Researcher: The target is the hydrogenase maturation factor HypA from Chloroflexota: MNHRNEIEAARAMLTKVLQHAREHDAAKVNHLHIAIGEIAELDQDLILAHWRDLSKGTLAESAQLHFRAIAADAQCMACFKKYHPEGGEIRCPYCGSYGAKILSGEEFYIESIETEIK

The starting design is a 69-residue minibinder: QRTVTVEIRVGRDRFRFEVDLDDEDGFRRLIWFIARDLGISARAAEAIERELRNREEPGRVRFSFRRAA

Computed backbone of the complex, before any changes:
Amino acid sequence: MNHRNEIEAARAMLTKVLQHAREHDAAKVNHLHIAIGEIAELDQDLILAHWRDLSKGTLAESAQLHFRAIAADAQCMACFKKYHPEGGEIRCPYCGSYGAKILSGEEFYIESIETEIK
Amino acid sequence: QRTVTVEIRVGRDRFRFEVDLDDEDGFRRLIWFIARDLGISARAAEAIERELRNREEPGRVRFSFRRAA
Repeated sequence: MNHRNEIEAARAMLTKVLQHAREHDAAKVNHLHIAIGEIAELDQDLILAHWRDLSKGTLAESAQLHFRAIAADAQCMACFKKYHPEGGEIRCPYCGSYGAKILSGEEFYIESIETEIK
Repeated sequence: QRTVTVEIRVGRDRFRFEVDLDDEDGFRRLIWFIARDLGISARAAEAIERELRNREEPGRVRFSFRRAA
């Protein structure tokens, strides 16, 4: 896993949160609700650590982050059956092949931003 | 053992493969499959093969393409 991906995710998230806060004349950002796919290959603890560093001195400095997992769904490229990849393993439980089309579980986005009004 | 997760994006479609780079037969089958079945050019498939053959460590590698014209 590349730690730079988590830094970039945190930075992109902060940019969007601050834009939202500015557009709504918010005094402070209190809560962020974030959806993250089970196989997005992003470490939540690292995202949080980078967020805390990057958000210092901003309206989002004290925001509490809440992560929700999006279930992974894959389709085997050999037998075409759909399955839930457990633990990020892409091996097909039906035919044993190691190749799949990913239907969901790679997402990362902000679901909601809860702000304090001026 | 040099097991690599290969992530391939072709347009909106997302694919993942696991390959043991020390298993030459498995590696060749993967390259053949990619070249034939994912709708990318033969040149793109050759680039994937070259990148994987030059890899010394296990891990994850990503490729992004448009569908072949």

How does it sit?

Modeller: Every structure and binding outcome here is computed, not measured. The binder's second strand pairs backbone to backbone with the target: Arg14 with HypA's Ile102, Arg16 with its Ala100, and Glu18 with its Tyr98. Binder Phe15 and Phe33 rest against target Met77, and binder Asp13 forms a salt bridge with target Lys101. The target's Glu41 and Glu106 meet binder arginines.

Researcher: Say we engineer Arg14Lys, Phe17Ser, Phe33Trp and Arg62Lys into the binder. Gain, loss, or no real change?

Modeller: A large predicted loss. Originally Arg14 bridges to target Glu106, Phe17 covers target Gly99, and Phe33 meets target Met77, while Arg62 has no steady partner. The variant cannot be placed reliably, and no single mutation can be blamed.

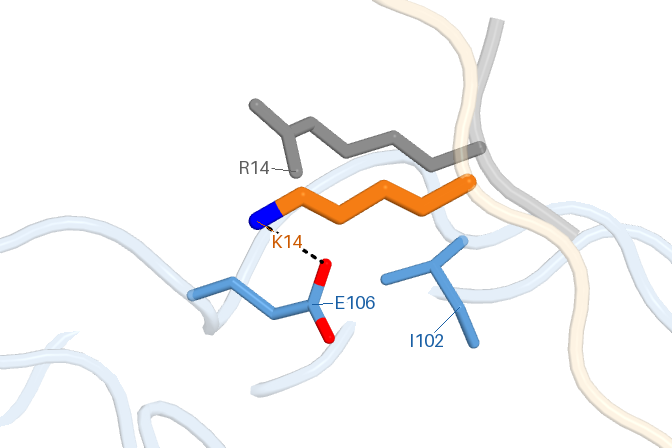
Arg14Lys near target Ile102 and Glu106, with the old side chain gray, the new one orange and target residues blue. Only one of the repeated predictions is pictured each time, with dashes for its possible hydrogen bonds; the text follows the consensus of the predictions, so the two can differ.

Researcher: How does Arg14Gln alone change affinity?

Modeller: It is predicted to lower it. The binding position becomes uncertain, but neutral glutamine cannot form arginine's salt bridge to target Glu106, which suggests the charge matters.

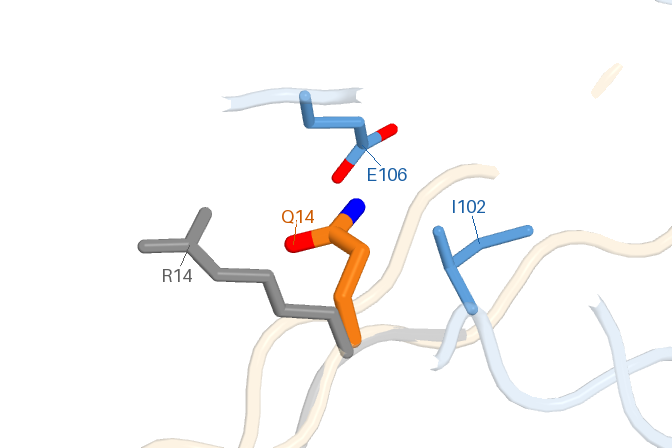
Arg14Gln beside target Ile102 and Glu106.

Researcher: True or false: a variant with Arg14Tyr, Phe15Trp, Phe17Trp and Arg60His would outperform the incumbent, our best design so far.

Modeller: False, it is predicted to underperform badly, with no dependable placement. It removes arginines that pair with target Glu106 and Glu41, and the tryptophans may crowd target Met77, Lys101 and Gly99. These effects cannot be separated.

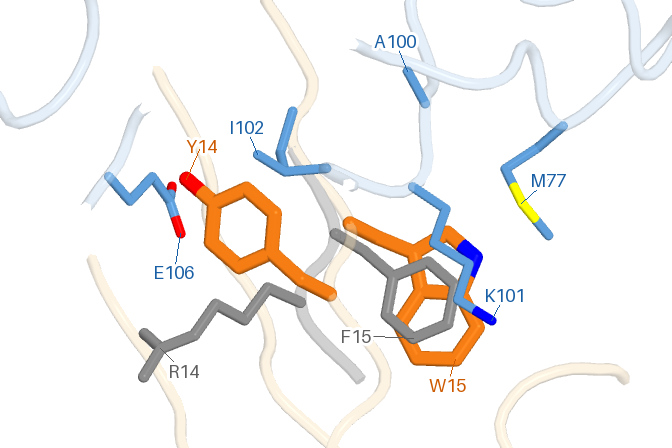
Arg14Tyr and Phe15Trp laid onto the earlier pose, near target Met77, Lys101, Ile102 and Glu106.

Researcher: If you tried Phe15Tyr, what would you anticipate?

Modeller: Essentially no change in predicted binding, so Phe15 stays. Both rings lie against target Met77 and Lys101, and the added hydroxyl seems to contribute little.

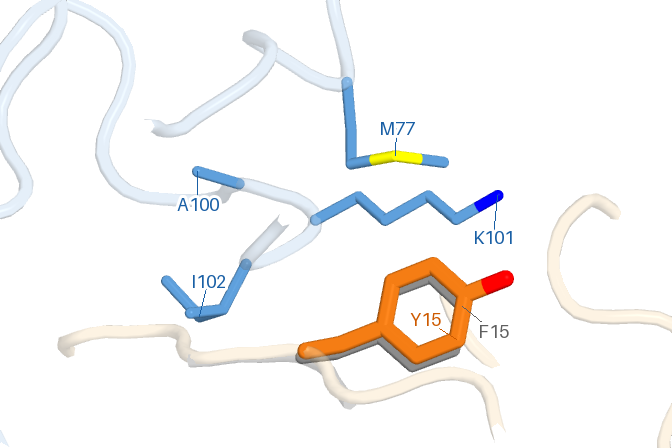
Phe15Tyr with target Met77 and Lys101.

Researcher: How does Glu18Tyr look for binding?

Modeller: Poor; modelled binding deteriorates sharply. Glu18 lies against target Ile90 and Tyr98 at one end of the paired strand. A bulky ring may not fit there, though the variant has no trustworthy pose to show it.

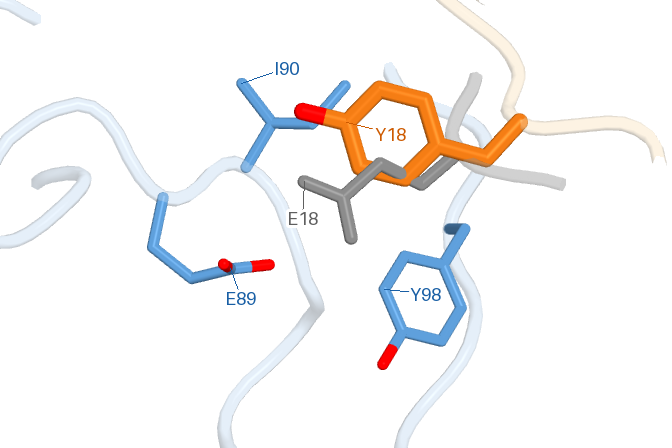
Glu18Tyr near target Glu89, Ile90 and Tyr98.

Researcher: Say we introduce Phe17Asp. Gain, loss, or no real change?

Modeller: A large computed loss, with the binder's position unresolved. Target Gly99 has no side chain, so Phe17 can lie over its backbone. Aspartate probably gives up that cover and brings a charge that is costly to bury.

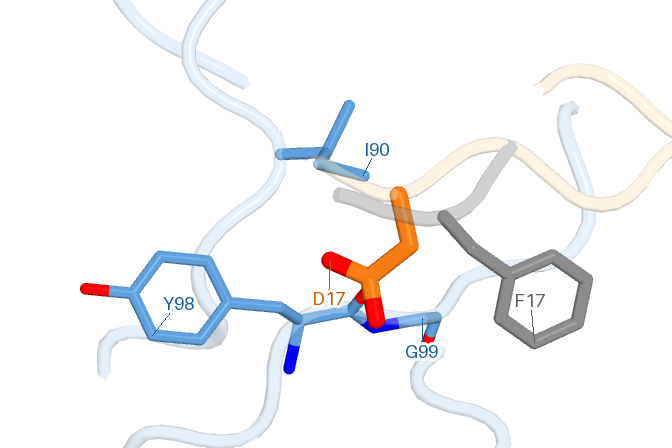
Phe17Asp laid onto the earlier pose, with target Ile90, Tyr98 and Gly99.

Researcher: How do Arg14Trp, Phe15Glu, Arg16Ile and Leu38Trp together change affinity?

Modeller: They are predicted to lower it greatly, and no convincing complex emerges. Arg16 normally lies against target Ile39, Ile90 and Ile102 while bridging to Glu41 and Glu106, and isoleucine cannot supply that charge. Arg14's charge and Phe15's ring also go, and the helix gains bulk where Leu38 grazes target Met77. Any of these could contribute.

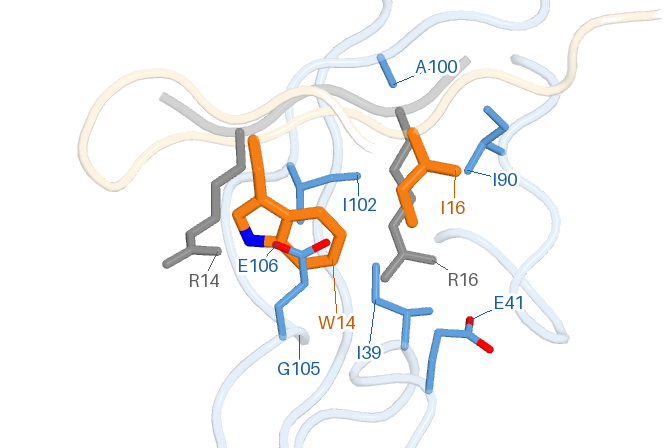
Arg16Ile and Arg14Trp laid onto the earlier pose, among target Ile39, Glu41, Ile90, Ile102 and Glu106.

Researcher: True or false: Phe15Gln would outperform the incumbent.

Modeller: False, it is expected to fall far short, and its contacts cannot be assigned. Since tyrosine is tolerated here, target Met77 and the hydrocarbon stem of Lys101 seem to favor an aromatic face over a flexible amide.

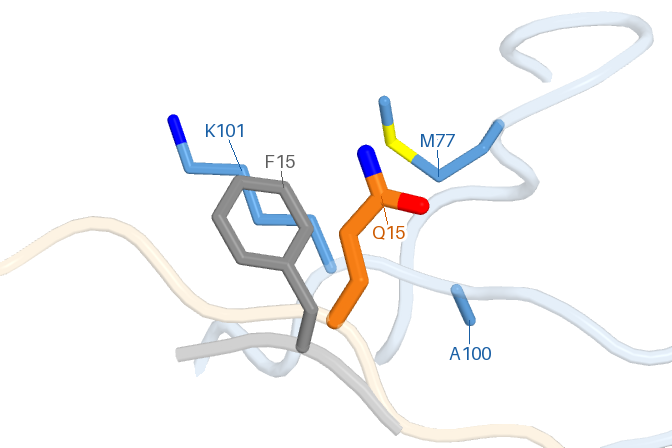
Phe15Gln laid onto the earlier pose, beside target Met77, Ala100 and Lys101.

Researcher: What would you anticipate from Glu7Arg?

Modeller: A predicted improvement, and it becomes the incumbent. Glu7, on the binder's first strand, sits near the similarly negative target Glu106. Arginine replaces that likely repulsion with salt bridges to target Glu106 and Glu41, and rests against the latter. Binder Arg14 also settles against Glu106, and binder Arg62 gains a bridge to Glu41.

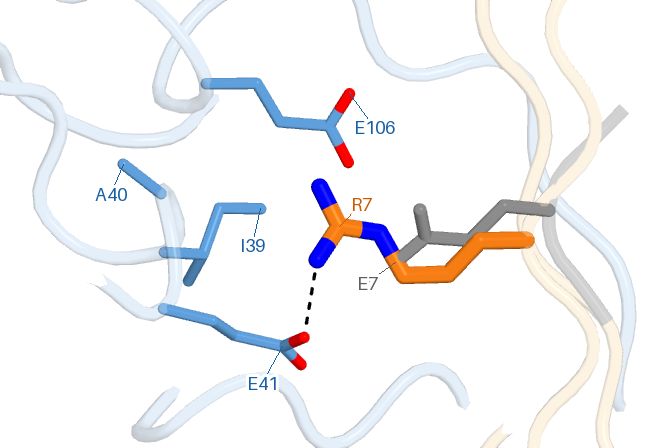
Glu7Arg near target Ile39, Ala40, Glu41 and Glu106.

Researcher: With Arg7 carried forward, how does Arg60His look?

Modeller: Unremarkable, with predicted binding about unchanged, so Arg60 stays. Histidine at this third-strand position still touches target Glu41, but the salt bridges to Glu41 from binder positions 60, 7 and 62 disappear. The contacts do not explain why that costs so little.

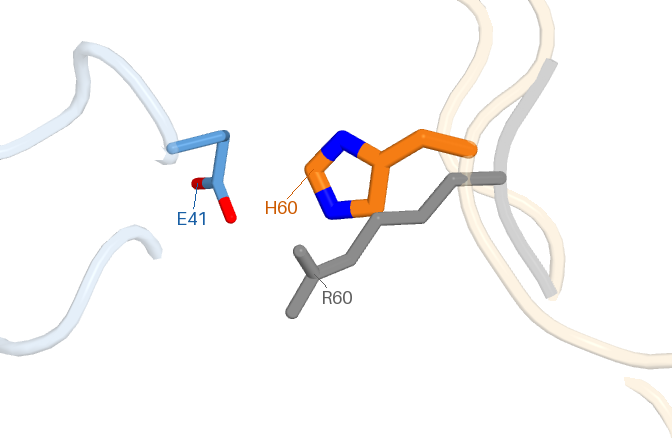
Arg60His beside target Glu41.

Researcher: Say we put in Arg14Leu. Gain, loss, or no real change?

Modeller: A predicted loss. Leucine keeps the backbone hydrogen bond to target Ile102 and contacts both Ile102 and Glu106, but forfeits the salt bridge. The added nonpolar contact apparently cannot replace the charge.

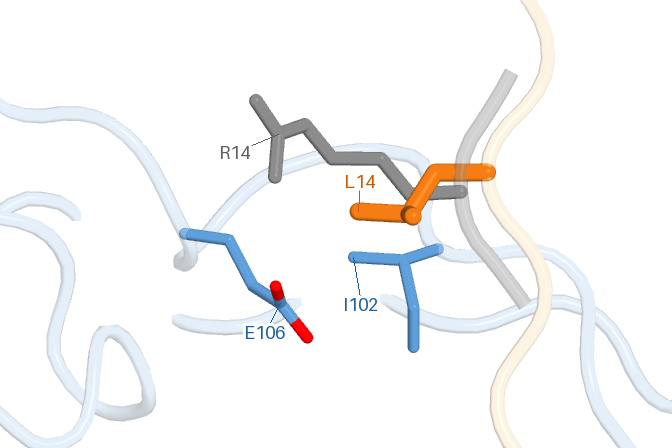
Arg14Leu with target Ile102 and Glu106.

Researcher: How does Phe15Tyr change affinity now that Arg7 is present?

Modeller: It is expected to leave it about the same, and is not adopted. Either ring again meets target Met77 and Lys101, suggesting that the ring is what counts.

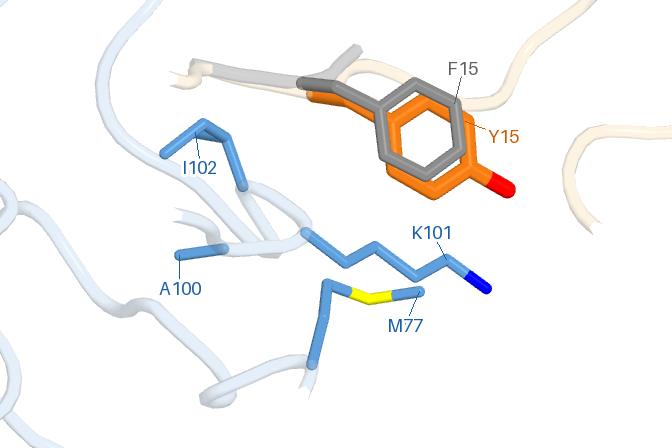
Phe15Tyr near target Met77, Ala100, Lys101 and Ile102.

Researcher: True or false: Arg60Met would outperform the incumbent.

Modeller: False, the two tie in the predictions, and the incumbent stays. Like histidine, methionine remains against target Glu41 while the bridges to it from binder positions 60, 7 and 62 vanish. A positive charge at position 60 therefore looks dispensable in this design.

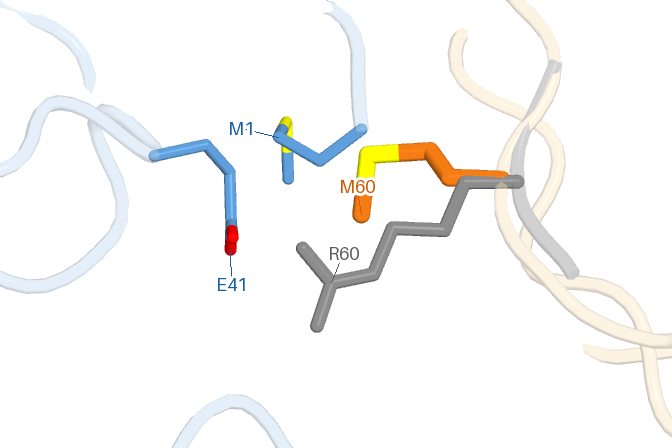
Arg60Met with target Met1 and Glu41.

Researcher: If you combined Thr5Ile, Glu18Gln, Ile31Arg and Arg62His, what would you anticipate?

Modeller: A large predicted improvement, and all four join Arg7 in the new incumbent. Gln18 keeps the backbone pairing with target Tyr98, and trades glutamate's packing for hydrogen bonds to target Glu89 and the Ile90 backbone. Its amide can donate hydrogen bonds, which a carboxylate cannot.

Ile5 brushes target Gly88 and Ile90, Arg31 on the helix has no steady target contact, and His62 gives up the bridge to target Glu41. Binder Phe17 gains contact with target Tyr98, and Phe33 with target Gly99. Gln18 offers a plausible explanation, but no variant isolates it.

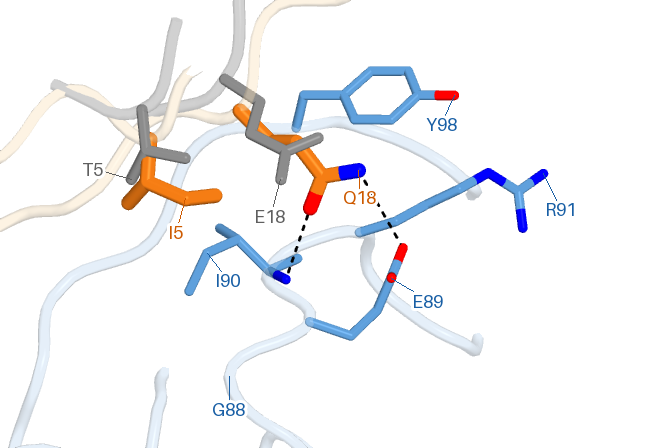
Glu18Gln and Thr5Ile near target Gly88, Glu89, Ile90 and Tyr98.

Researcher: How does Arg16Lys look on that design?

Modeller: Poor; predicted binding deteriorates. Lysine keeps the backbone bond to target Ala100, the contact with Ile90 and Ile102, and the bridge to Glu106. It loses the bridge to target Glu41, along with the packing and hydrogen bond at Ile39. Binder Arg7 and Arg14 also stop nestling against their glutamates. Arginine's longer, branched tip probably reaches partners that lysine cannot span.

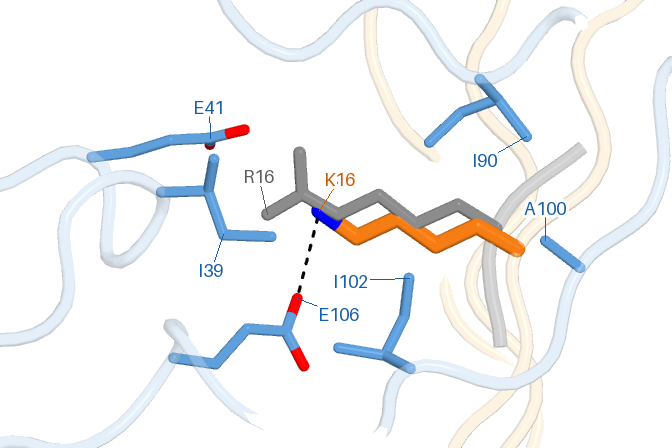
Arg16Lys among target Ile39, Glu41, Ile90, Ala100, Ile102 and Glu106.

Researcher: Say we make Phe33Ala. Gain, loss, or no real change?

Modeller: A large modelled loss. Phe33 reaches from the helix to target Met77 and Gly99, and alanine holds neither. Binder Phe17 and Asp37 now touch Met77, but Phe17 leaves target Tyr98 and Gln18 loses its bond to target Ile90. The ring may thus both cover the target and support the neighboring strand contacts.

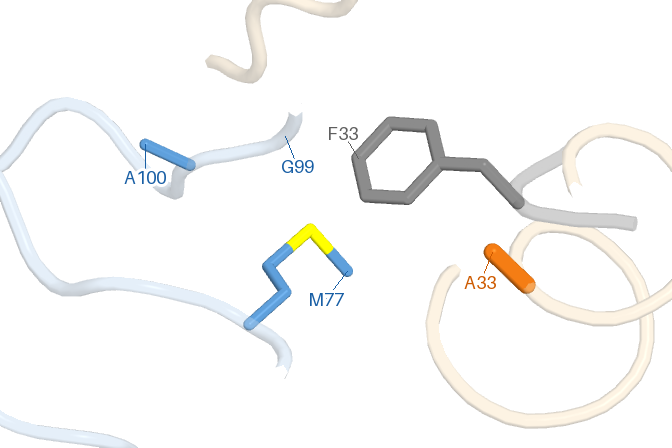
Phe33Ala beside target Met77, Gly99 and Ala100.

Researcher: How do Ile5Val, Arg14Gln, Phe15Tyr and Leu38Gln change affinity?

Modeller: They are predicted to lower it greatly. Gln14 keeps its backbone pairing but loses the bridge to target Glu106, Val5 and Gln38 lose light contacts, and Tyr15 sits as phenylalanine does. Binder Gln18 now touches target Ile90 without the hydrogen bond, while Arg7 and Phe17 lose packing against target Glu41 and Tyr98, respectively. Arg14Gln is a suspect because it hurts the starting design on its own, but its share here is unknown.

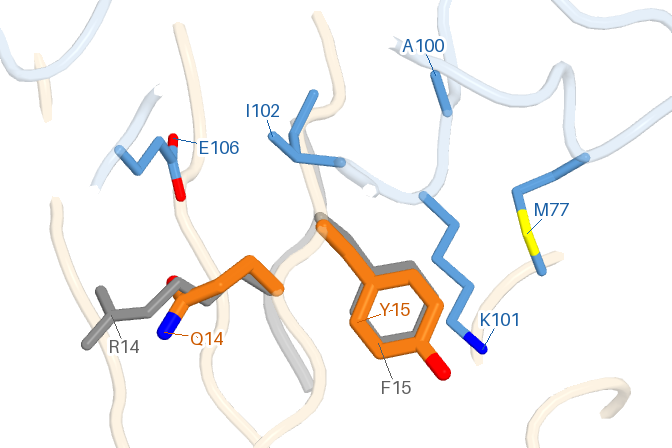
Arg14Gln and Phe15Tyr with target Met77, Lys101, Ile102 and Glu106.

Researcher: Which design comes out best overall?

Modeller: The one carrying Thr5Ile, Glu7Arg, Glu18Gln, Ile31Arg and Arg62His. It is predicted to bind far better than the start, with a confidently modelled interface: QRTVIVRIRVGRDRFRFQVDLDDEDGFRRLRWFIARDLGISARAAEAIERELRNREEPGRVHFSFRRAA

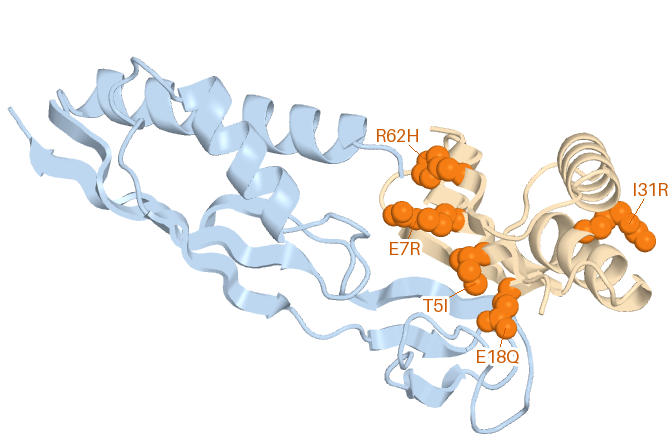
The final complex, with the target pale blue, the binder pale orange and side chains that differ from the start as orange spheres.

Researcher: What does this target want from a binder?

Modeller: The predictions favor a strand paired with target Tyr98, Ala100 and Ile102, with arginines at binder positions 7, 14 and 16 facing the acidic patch of target Glu41 and Glu106. They favor aromatic cover over target Met77, Gly99 and Lys101, from phenylalanine or tyrosine at binder position 15 and phenylalanine at 17 and 33. Glutamine at 18 appears to suit the target's Glu89 and Ile90 loop, though that evidence comes from a combined variant. Position 60 tolerates histidine or methionine.

They argue against glutamate at binder position 7, a neutral residue at 14, glutamine at 15, aspartate at 17, tyrosine at 18 and alanine at 33. Even lysine at 16 is disfavored, which suggests that this site needs arginine's shape as well as its charge.